Substitutions in a nanobody directed at Helicobacter ClpS

The starting design was a 119-residue nanobody (VHH) modelled against the ATP-dependent Clp protease adapter protein ClpS of Helicobacter sp. 11S02629-2. All structures and binding effects described here were computed, and none was measured. Residues are numbered sequentially along each chain, without an antibody numbering scheme.

Target sequence: MTTNQSEKDEGLLTKNEAQNLKPSLYAVIIFNDNYTTMEFVVNMLMMIFDKDKTEANFIMMHIHTKGEGIGGIYPYDIAEYKLQAARDLAREAKEPLVLEIREVS

Starting nanobody: EVQLVESGGGVVQPGGSLRLSCAASGSTSGIESMAWYRQAPGKQRELVALIMINGETMSADSVKGRFTISRVNAKDTVYLQMNSLRPEDTALYYCYMRRLDGYPVGKYWGQGTLVTVSS

In silico complex, binder last:
Amino acid sequence: MTTNQSEKDEGLLTKNEAQNLKPSLYAVIIFNDNYTTMEFVVNMLMMIFDKDKTEANFIMMHIHTKGEGIGGIYPYDIAEYKLQAARDLAREAKEPLVLEIREVS
Amino acid sequence: EVQLVESGGGVVQPGGSLRLSCAASGSTSGIESMAWYRQAPGKQRELVALIMINGETMSADSVKGRFTISRVNAKDTVYLQMNSLRPEDTALYYCYMRRLDGYPVGKYWGQGTLVTVSS
């Protein structure tokens, strides 16, 4: 009884340890719209997603031309925090910006 | 602890092609994105093309349709295929890497490779 349980527990622990070495990552997606200003998007990318001005302008233009873009890629808890911070910033500025999280494989 | 080494620069006539390579070595886990920047004489450094870890690519309007960024998945190597080169593409081209959050050093630059387009 205990011997079989110990072998299964160690095997399960090894599998859990392997899974813990590669945590899932999440992209924070920013959607284009016709109302949110380009200046707001650049400032949000700099303040919340740690982009410098060159990167922020580049990503902003990509969102504008492609309809969406990635603000950054993070573990779940950090992505969720940054998502909420970006939504709060948009609400405070009265911008209708839409954001979501997508898992990155 | 990450080194970025560019290669492939040189002198080429207008209308020609070059392929730049950037090999990342050292502790290269946790890449968020890699990119090519360039700086021409008398101009500010500009971002030319970027590739995210999920494979999404972006490029500046000035090079769209002519330059393609790509990445070799088995190696941390990024390429910039530059076609239909023009004299205004003459610049020092830098490789850049951004890591995922949580690393003490999250941004790395190469030393640059010179591209000269002249007749």

On the target's helical surface, F58 lay against nanobody L47 and M58, while H62 met M58 and hydrogen-bonded to E56. On the target's strands, I70 and I73 supported M52 of CDR2, and I73 also touched I53. From CDR1, E32 formed a salt bridge with target K51 and a hydrogen bond to the target's I73 backbone. In CDR3, R98 paired with target D50 and E55, Y96 hydrogen-bonded to target E55, L100 covered target L25 and I73, and D101 rested on target Y74. Each trial altered the best design so far, termed the template.

1. Between the template and the R98S, D101M variant, the better predicted binder was the template. In CDR3, R98 had made salt bridges with target D50 and E55 and a hydrogen bond to the D50 backbone, whereas serine made no lasting contact. M101 left target Y74 and only grazed target P75. Losing the charge pairs may have contributed, but the substitutions were not separated.

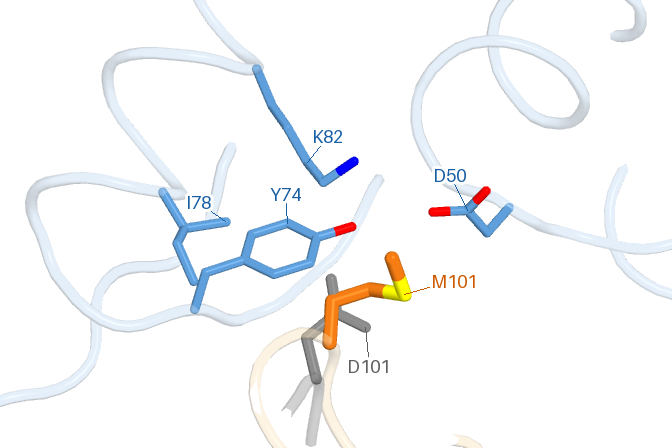
D101M near target D50, Y74, I78 and K82, with the old side chain gray, the new one orange and target residues blue. Only one of the repeated predictions is pictured each time, with dashes for its possible hydrogen bonds; some don't hold up in repeat predictions, and the text doesn't count them.

2. The next trial evaluated S59L with Y96D, and the result was a tighter predicted binder. Position 59 in CDR2 only brushed target F58 with either side chain, and D96 gave up the tyrosine's hydrogen bond and packing with target E55. Nanobody N54 gained contact with target I73 and V104, although other contacts disappeared. These changes did not readily explain the gain. Both substitutions entered the template.

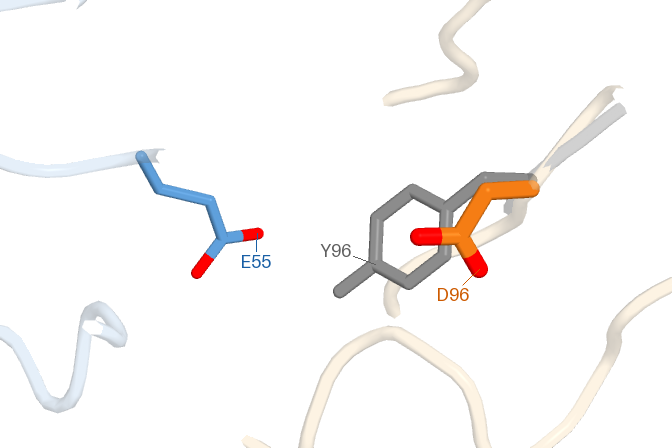
Y96D beside target E55.

3. For M58E, the predicted change in binding was a large decrease. The CDR2 methionine had lain against F58, I59 and H62 on the target helix, and the variant could not be placed reliably. A carboxylate would be costly to bury against this largely nonpolar patch, which probably accounts for the result.

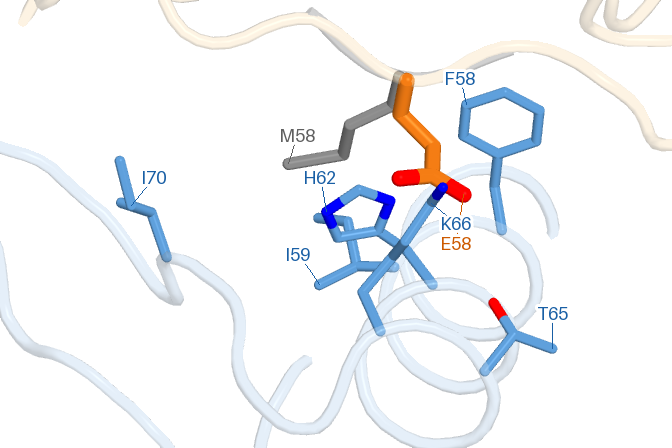
M58E superposed on the template's pose, with target F58, I59, H62 and I70.

4. When the I53K, E56D variant was compared with the template, the template was by far the better predicted binder. In CDR2, I53 had touched target I73 and E56 had touched target I70, but the variant had no dependable binding mode. Either a new charge or a shortened acid could be unfavorable beside these isoleucines.

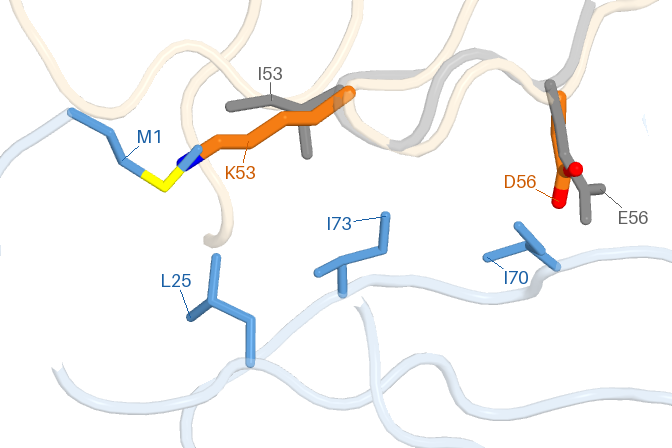
I53K and E56D superposed on the template's pose, with target L25, I70 and I73.

5. Testing M52W with M58W gave a much looser predicted binder. The nanobody's methionines had covered target I70 and I73 from position 52, and target F58, I59 and H62 from position 58. No convincing complex emerged with the tryptophans, perhaps because one or both rigid rings were too bulky for spaces that had held flexible chains.

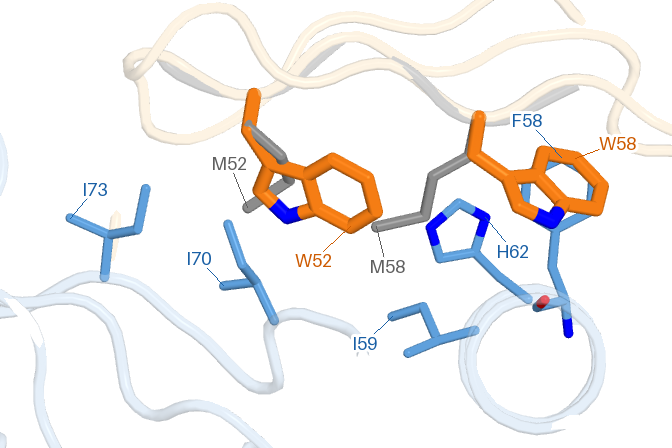
M52W and M58W superposed on the template's pose, with target F58, I59, H62, I70 and I73.

6. With M52Y, predicted binding increased. Tyrosine kept the methionine's contacts with target I70 and I73 and added a hydrogen bond to the I70 backbone, while nanobody E32 also settled against target I73. The strand probably suited a residue that could cover its nonpolar side chains and reach its polar main chain at once. Y52 joined the template.

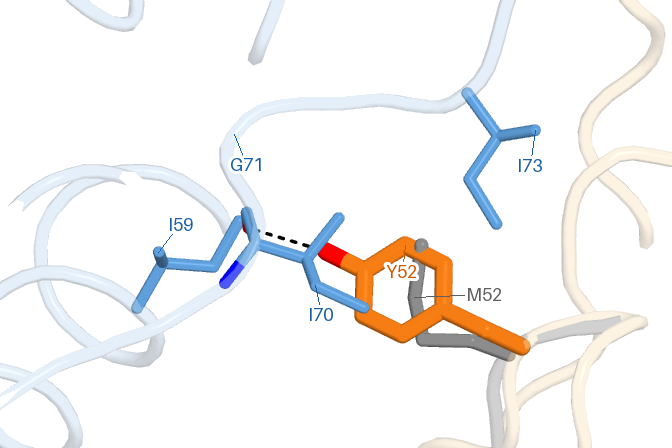
M52Y among target I59, I70, G71 and I73.

7. Of the R98L variant and the template, the template was predicted to bind far better. Arginine had hydrogen-bonded to the backbone of target D50 and paired with target E55, despite the like charge of target K51 nearby. Leucine merely leaned on K51. A purely nonpolar side chain seems poorly suited to this charged patch, where it could displace water without supplying polar partners.

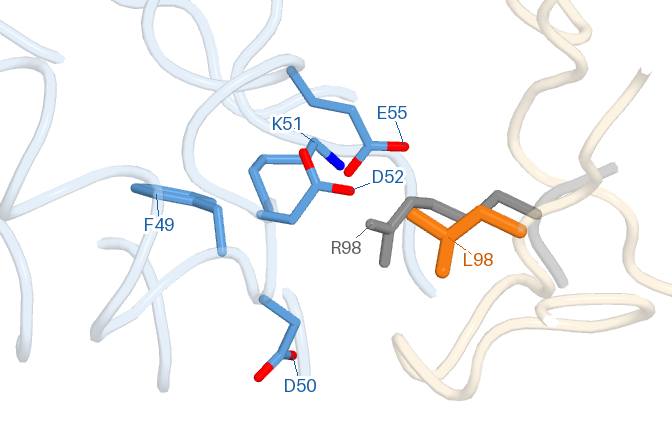
R98L near target D50, K51, D52 and E55.

8. The reversion D96Y was evaluated next, and it was predicted to bind about as tightly as the template. It removed an acid from the vicinity of target E55, which the restored tyrosine only skimmed, and nanobody R98 and K107 gained salt bridges to target D50. These apparently favorable changes brought no clear benefit, so the template kept D96.

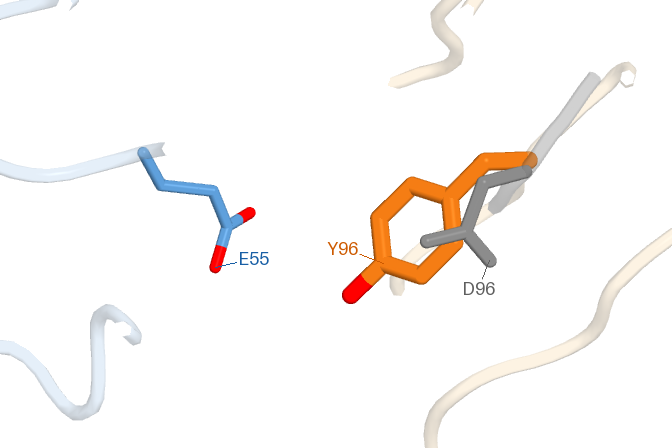
D96Y beside target E55.

9. For L59F, the computed change in binding was negligible. Like leucine, phenylalanine made only glancing contact with target F58. Position 59 appeared too peripheral for a ring to add useful packing, and leucine was retained.

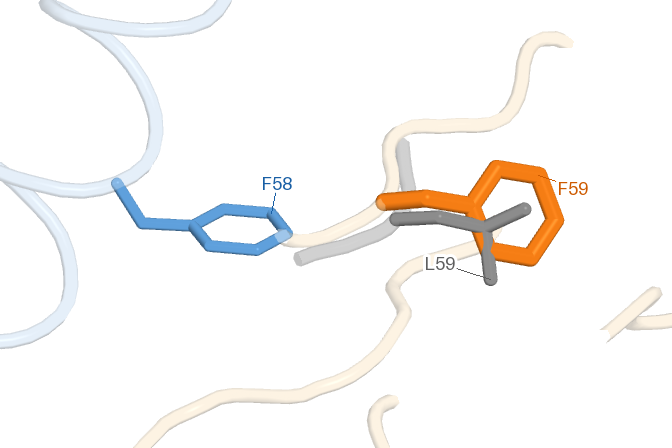
L59F beside target F58.

10. Between the E32Y, N54L variant and the template, the predictions strongly favored the template. Nanobody E32 had paired with target K51, lain against target G72 and I73, and hydrogen-bonded to the I73 backbone. Nanobody N54 had touched target I73 and V104. The variant yielded no trustworthy arrangement. Removing the carboxylate was a plausible cause, though an effect of the leucine could not be excluded.

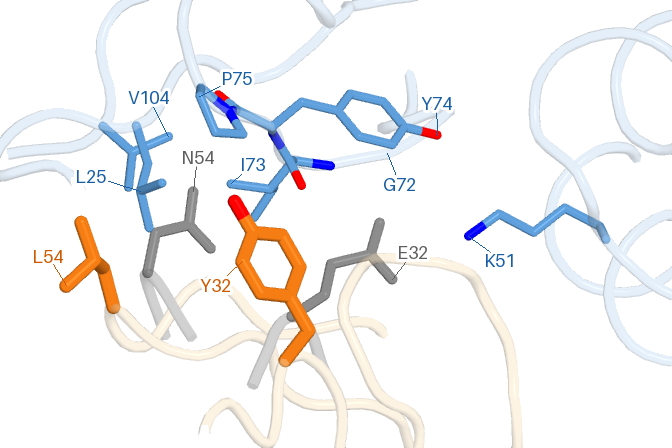
E32Y and N54L with target K51, G72, I73 and V104.

11. Combining Y52D with I53V produced a much weaker predicted binder, whose position on the target was uncertain. Y52 had supplied packing on target I70 and I73 and the I70 backbone hydrogen bond, whereas I53 had only skirted target L25 and I73. Putting a short acid in place of the ring was probably more disruptive than trimming the isoleucine, although neither was tested alone.

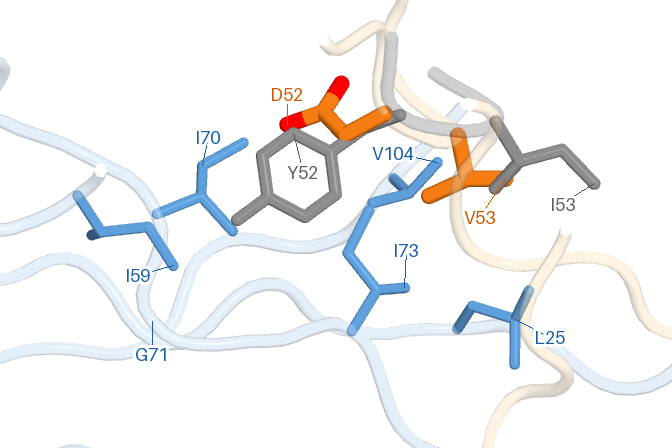
Y52D and I53V superposed on the template's pose, with target L25, I70, I73 and V104.

12. With E56P, predicted binding decreased. Proline touched target I70 just as glutamate had, but nanobody N54 lost its contact with target I73. Because proline restricts the backbone and lacks an amide hydrogen, it may have shifted this stretch of CDR2.

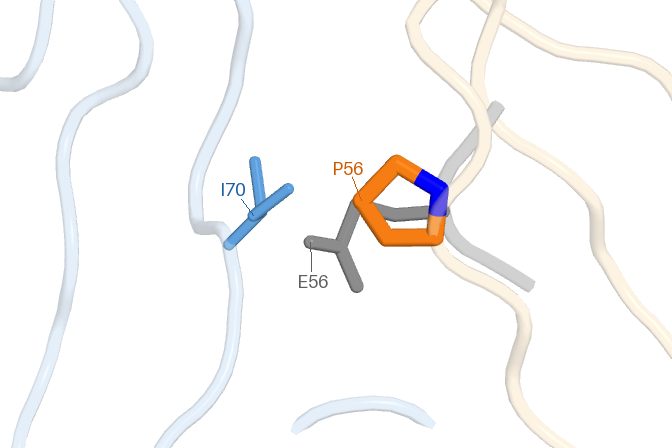
E56P beside target I70.

13. Of the template and the M58A, D96Y variant, the better predicted binder was the variant. Alanine still met target F58 and H62 but no longer reached I59, and nanobody L50 came into contact with target F58. Y96 again skimmed target E55, and nanobody R98 and K107 paired with target D50, while E32 lost its salt bridge to target K51. Since D96Y alone had made little difference to this template, M58A was the likely source of the gain, perhaps by letting the helix sit closer. Both substitutions were carried forward.

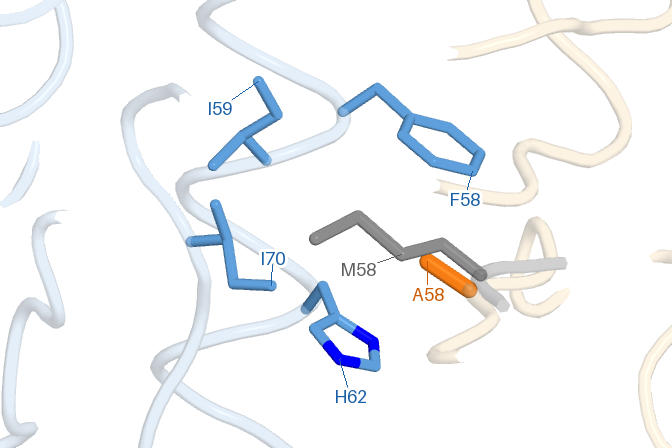
M58A with target F58, I59, H62 and I70.

14. The pair E32F and Y52F was evaluated, and the resulting nanobody was predicted to bind far more loosely. E32 and Y52 had hydrogen-bonded to the target backbone at I73 and I70, respectively, besides packing against the strand. Phenylalanine side chains can make neither bond, which may explain why no credible complex was obtained. Their separate effects remained unknown.

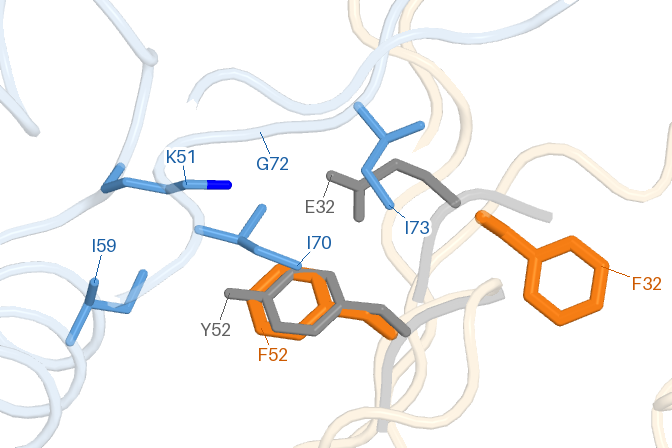
E32F and Y52F with target K51, I70, G72 and I73.

15. For Y52L with D101R, the predicted change was a large loss of binding. Leucine kept contact with target I70 but lost I73 and the backbone hydrogen bond. R101 left target Y74 and paired with target D50, close to the like charge of target K82, while nanobody R98 lost its own salt bridge to D50. Poorer coverage of the strand and competition between the arginines may both have contributed.

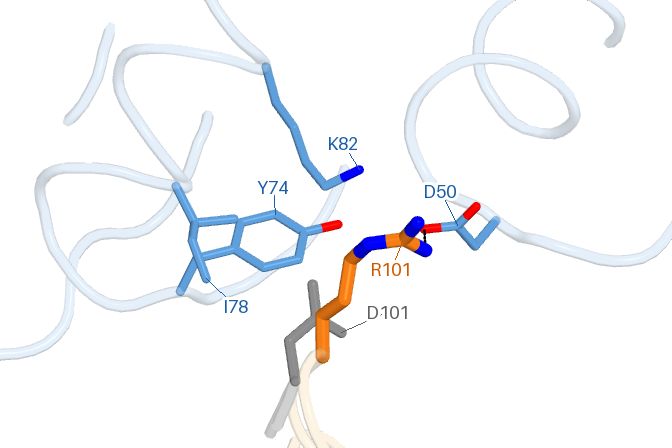
D101R near target D50, Y74, I78 and K82.

16. Set against the L59S, D101N variant, the template was the better predicted binder. Serine still grazed target F58 and asparagine still rested on target Y74. Elsewhere, nanobody K107 lost its salt bridge to target D50, and E32 regained one with target K51. With local contacts so similar, the cause of the decline was unclear.

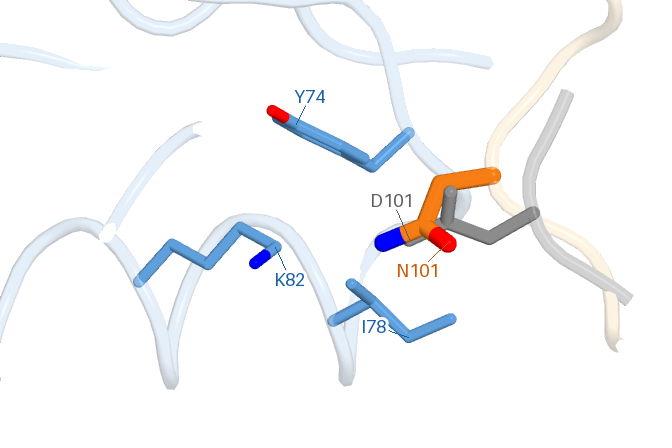
D101N near target Y74, I78 and K82.

17. Evaluating L50I with R98T gave a binder predicted to be about as tight as the template. In CDR2, I50 preserved the contact with target F58, but T98 kept none of the arginine's bonds to target D50 and E55, and Y52 lost its backbone hydrogen bond. Other CDR3 contacts appeared: L100 met target Y74, and Y103 touched target I78 and hydrogen-bonded to target K82. These may have compensated, so arginine was not indispensable in this combination. The template was unchanged.

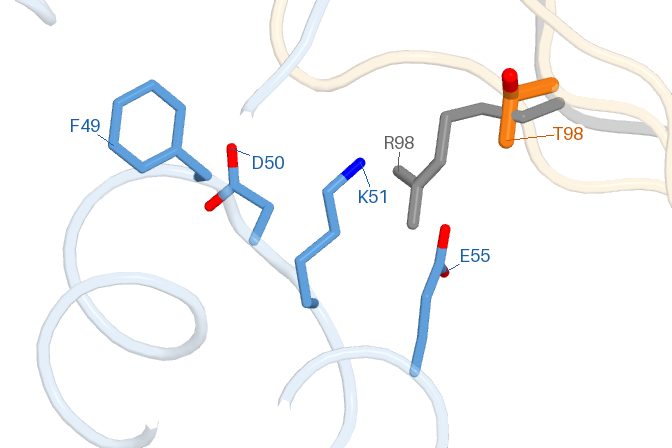
R98T near target F49, D50, K51 and E55.

18. With Y52S, predicted binding fell sharply. Serine scarcely reached target I70 and I73 and made no hydrogen bond to the I70 backbone, and nanobody E32 lost its packing on target I73. New polar contacts, from E32 to target K51 and from Y96 to target E55, did not make up for this. A hydroxyl was apparently insufficient without the ring to position it and cover the isoleucines.

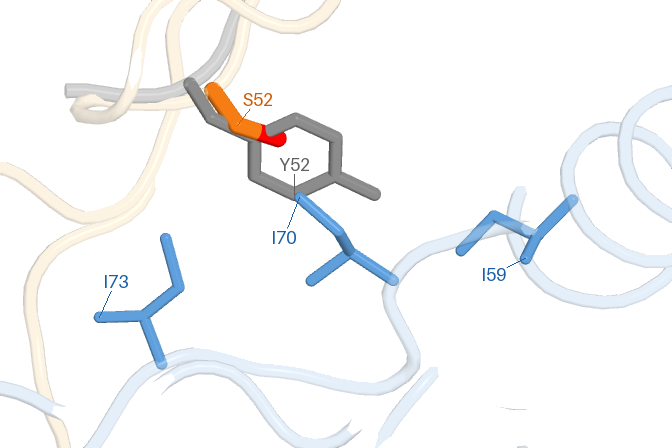
Y52S with target I59, I70 and I73.

19. Of the E32T, L59D variant and the template, the template was expected to bind better. Threonine kept contact with target I73 but lost the glutamate's hydrogen bond to its backbone, and D59 remained at the fringe of target F58. Nanobody I53 gained contact with target V104. Either the missing bond or the polar residue at position 59 could have caused the decline.

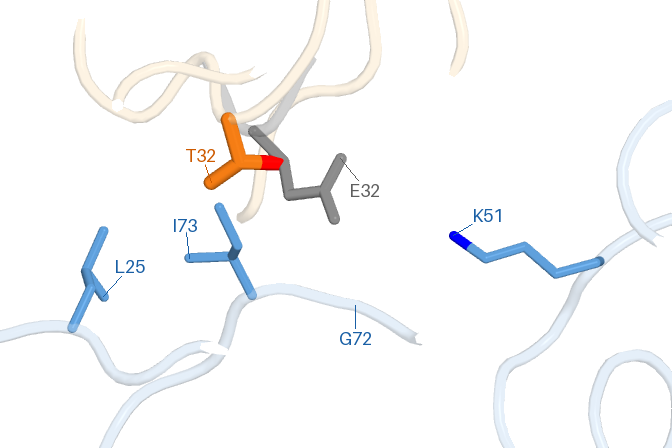
E32T with target L25, K51, G72 and I73.

The best design overall was the template established in trial 13. It differed from the start by M52Y, M58A and S59L, position 96 having returned to tyrosine. It was predicted to bind far better than the starting design, and its interface was modelled with confidence.

Final nanobody: EVQLVESGGGVVQPGGSLRLSCAASGSTSGIESMAWYRQAPGKQRELVALIYINGETALADSVKGRFTISRVNAKDTVYLQMNSLRPEDTALYYCYMRRLDGYPVGKYWGQGTLVTVSS

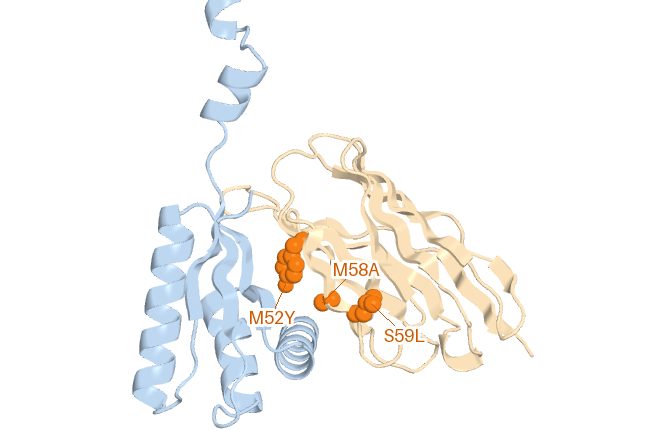
The whole final complex, with the target pale blue, the nanobody pale orange and the side chains that differ from the start shown as orange spheres.

Taken together, the predictions favored a binder that engages both the nonpolar side chains and the backbone of the target strand at I70 and I73. Tyrosine at nanobody position 52 did this best. Serine there was strongly disfavored, as were the pairs containing tryptophan, aspartate, phenylalanine or leucine. Glutamate at position 32 supplied the hydrogen bond to the target's I73 backbone, and every variant replacing it fared worse, though each carried a second substitution.

Against target F58 and H62, the predictions favored a small nonpolar residue at nanobody position 58, supported by L47 and L50. At the acidic patch of target D50 and E55, they generally favored R98, accompanied by K107, although threonine at 98 was tolerated together with L50I. Position 59 accepted leucine or phenylalanine, and position 96 tyrosine or aspartate, with little predicted difference. The substitutions to avoid, on these computations, were an acid at 58, leucine at 98, proline at 56 and, with less certainty, tryptophan at 58 or added charge beside the target's isoleucines.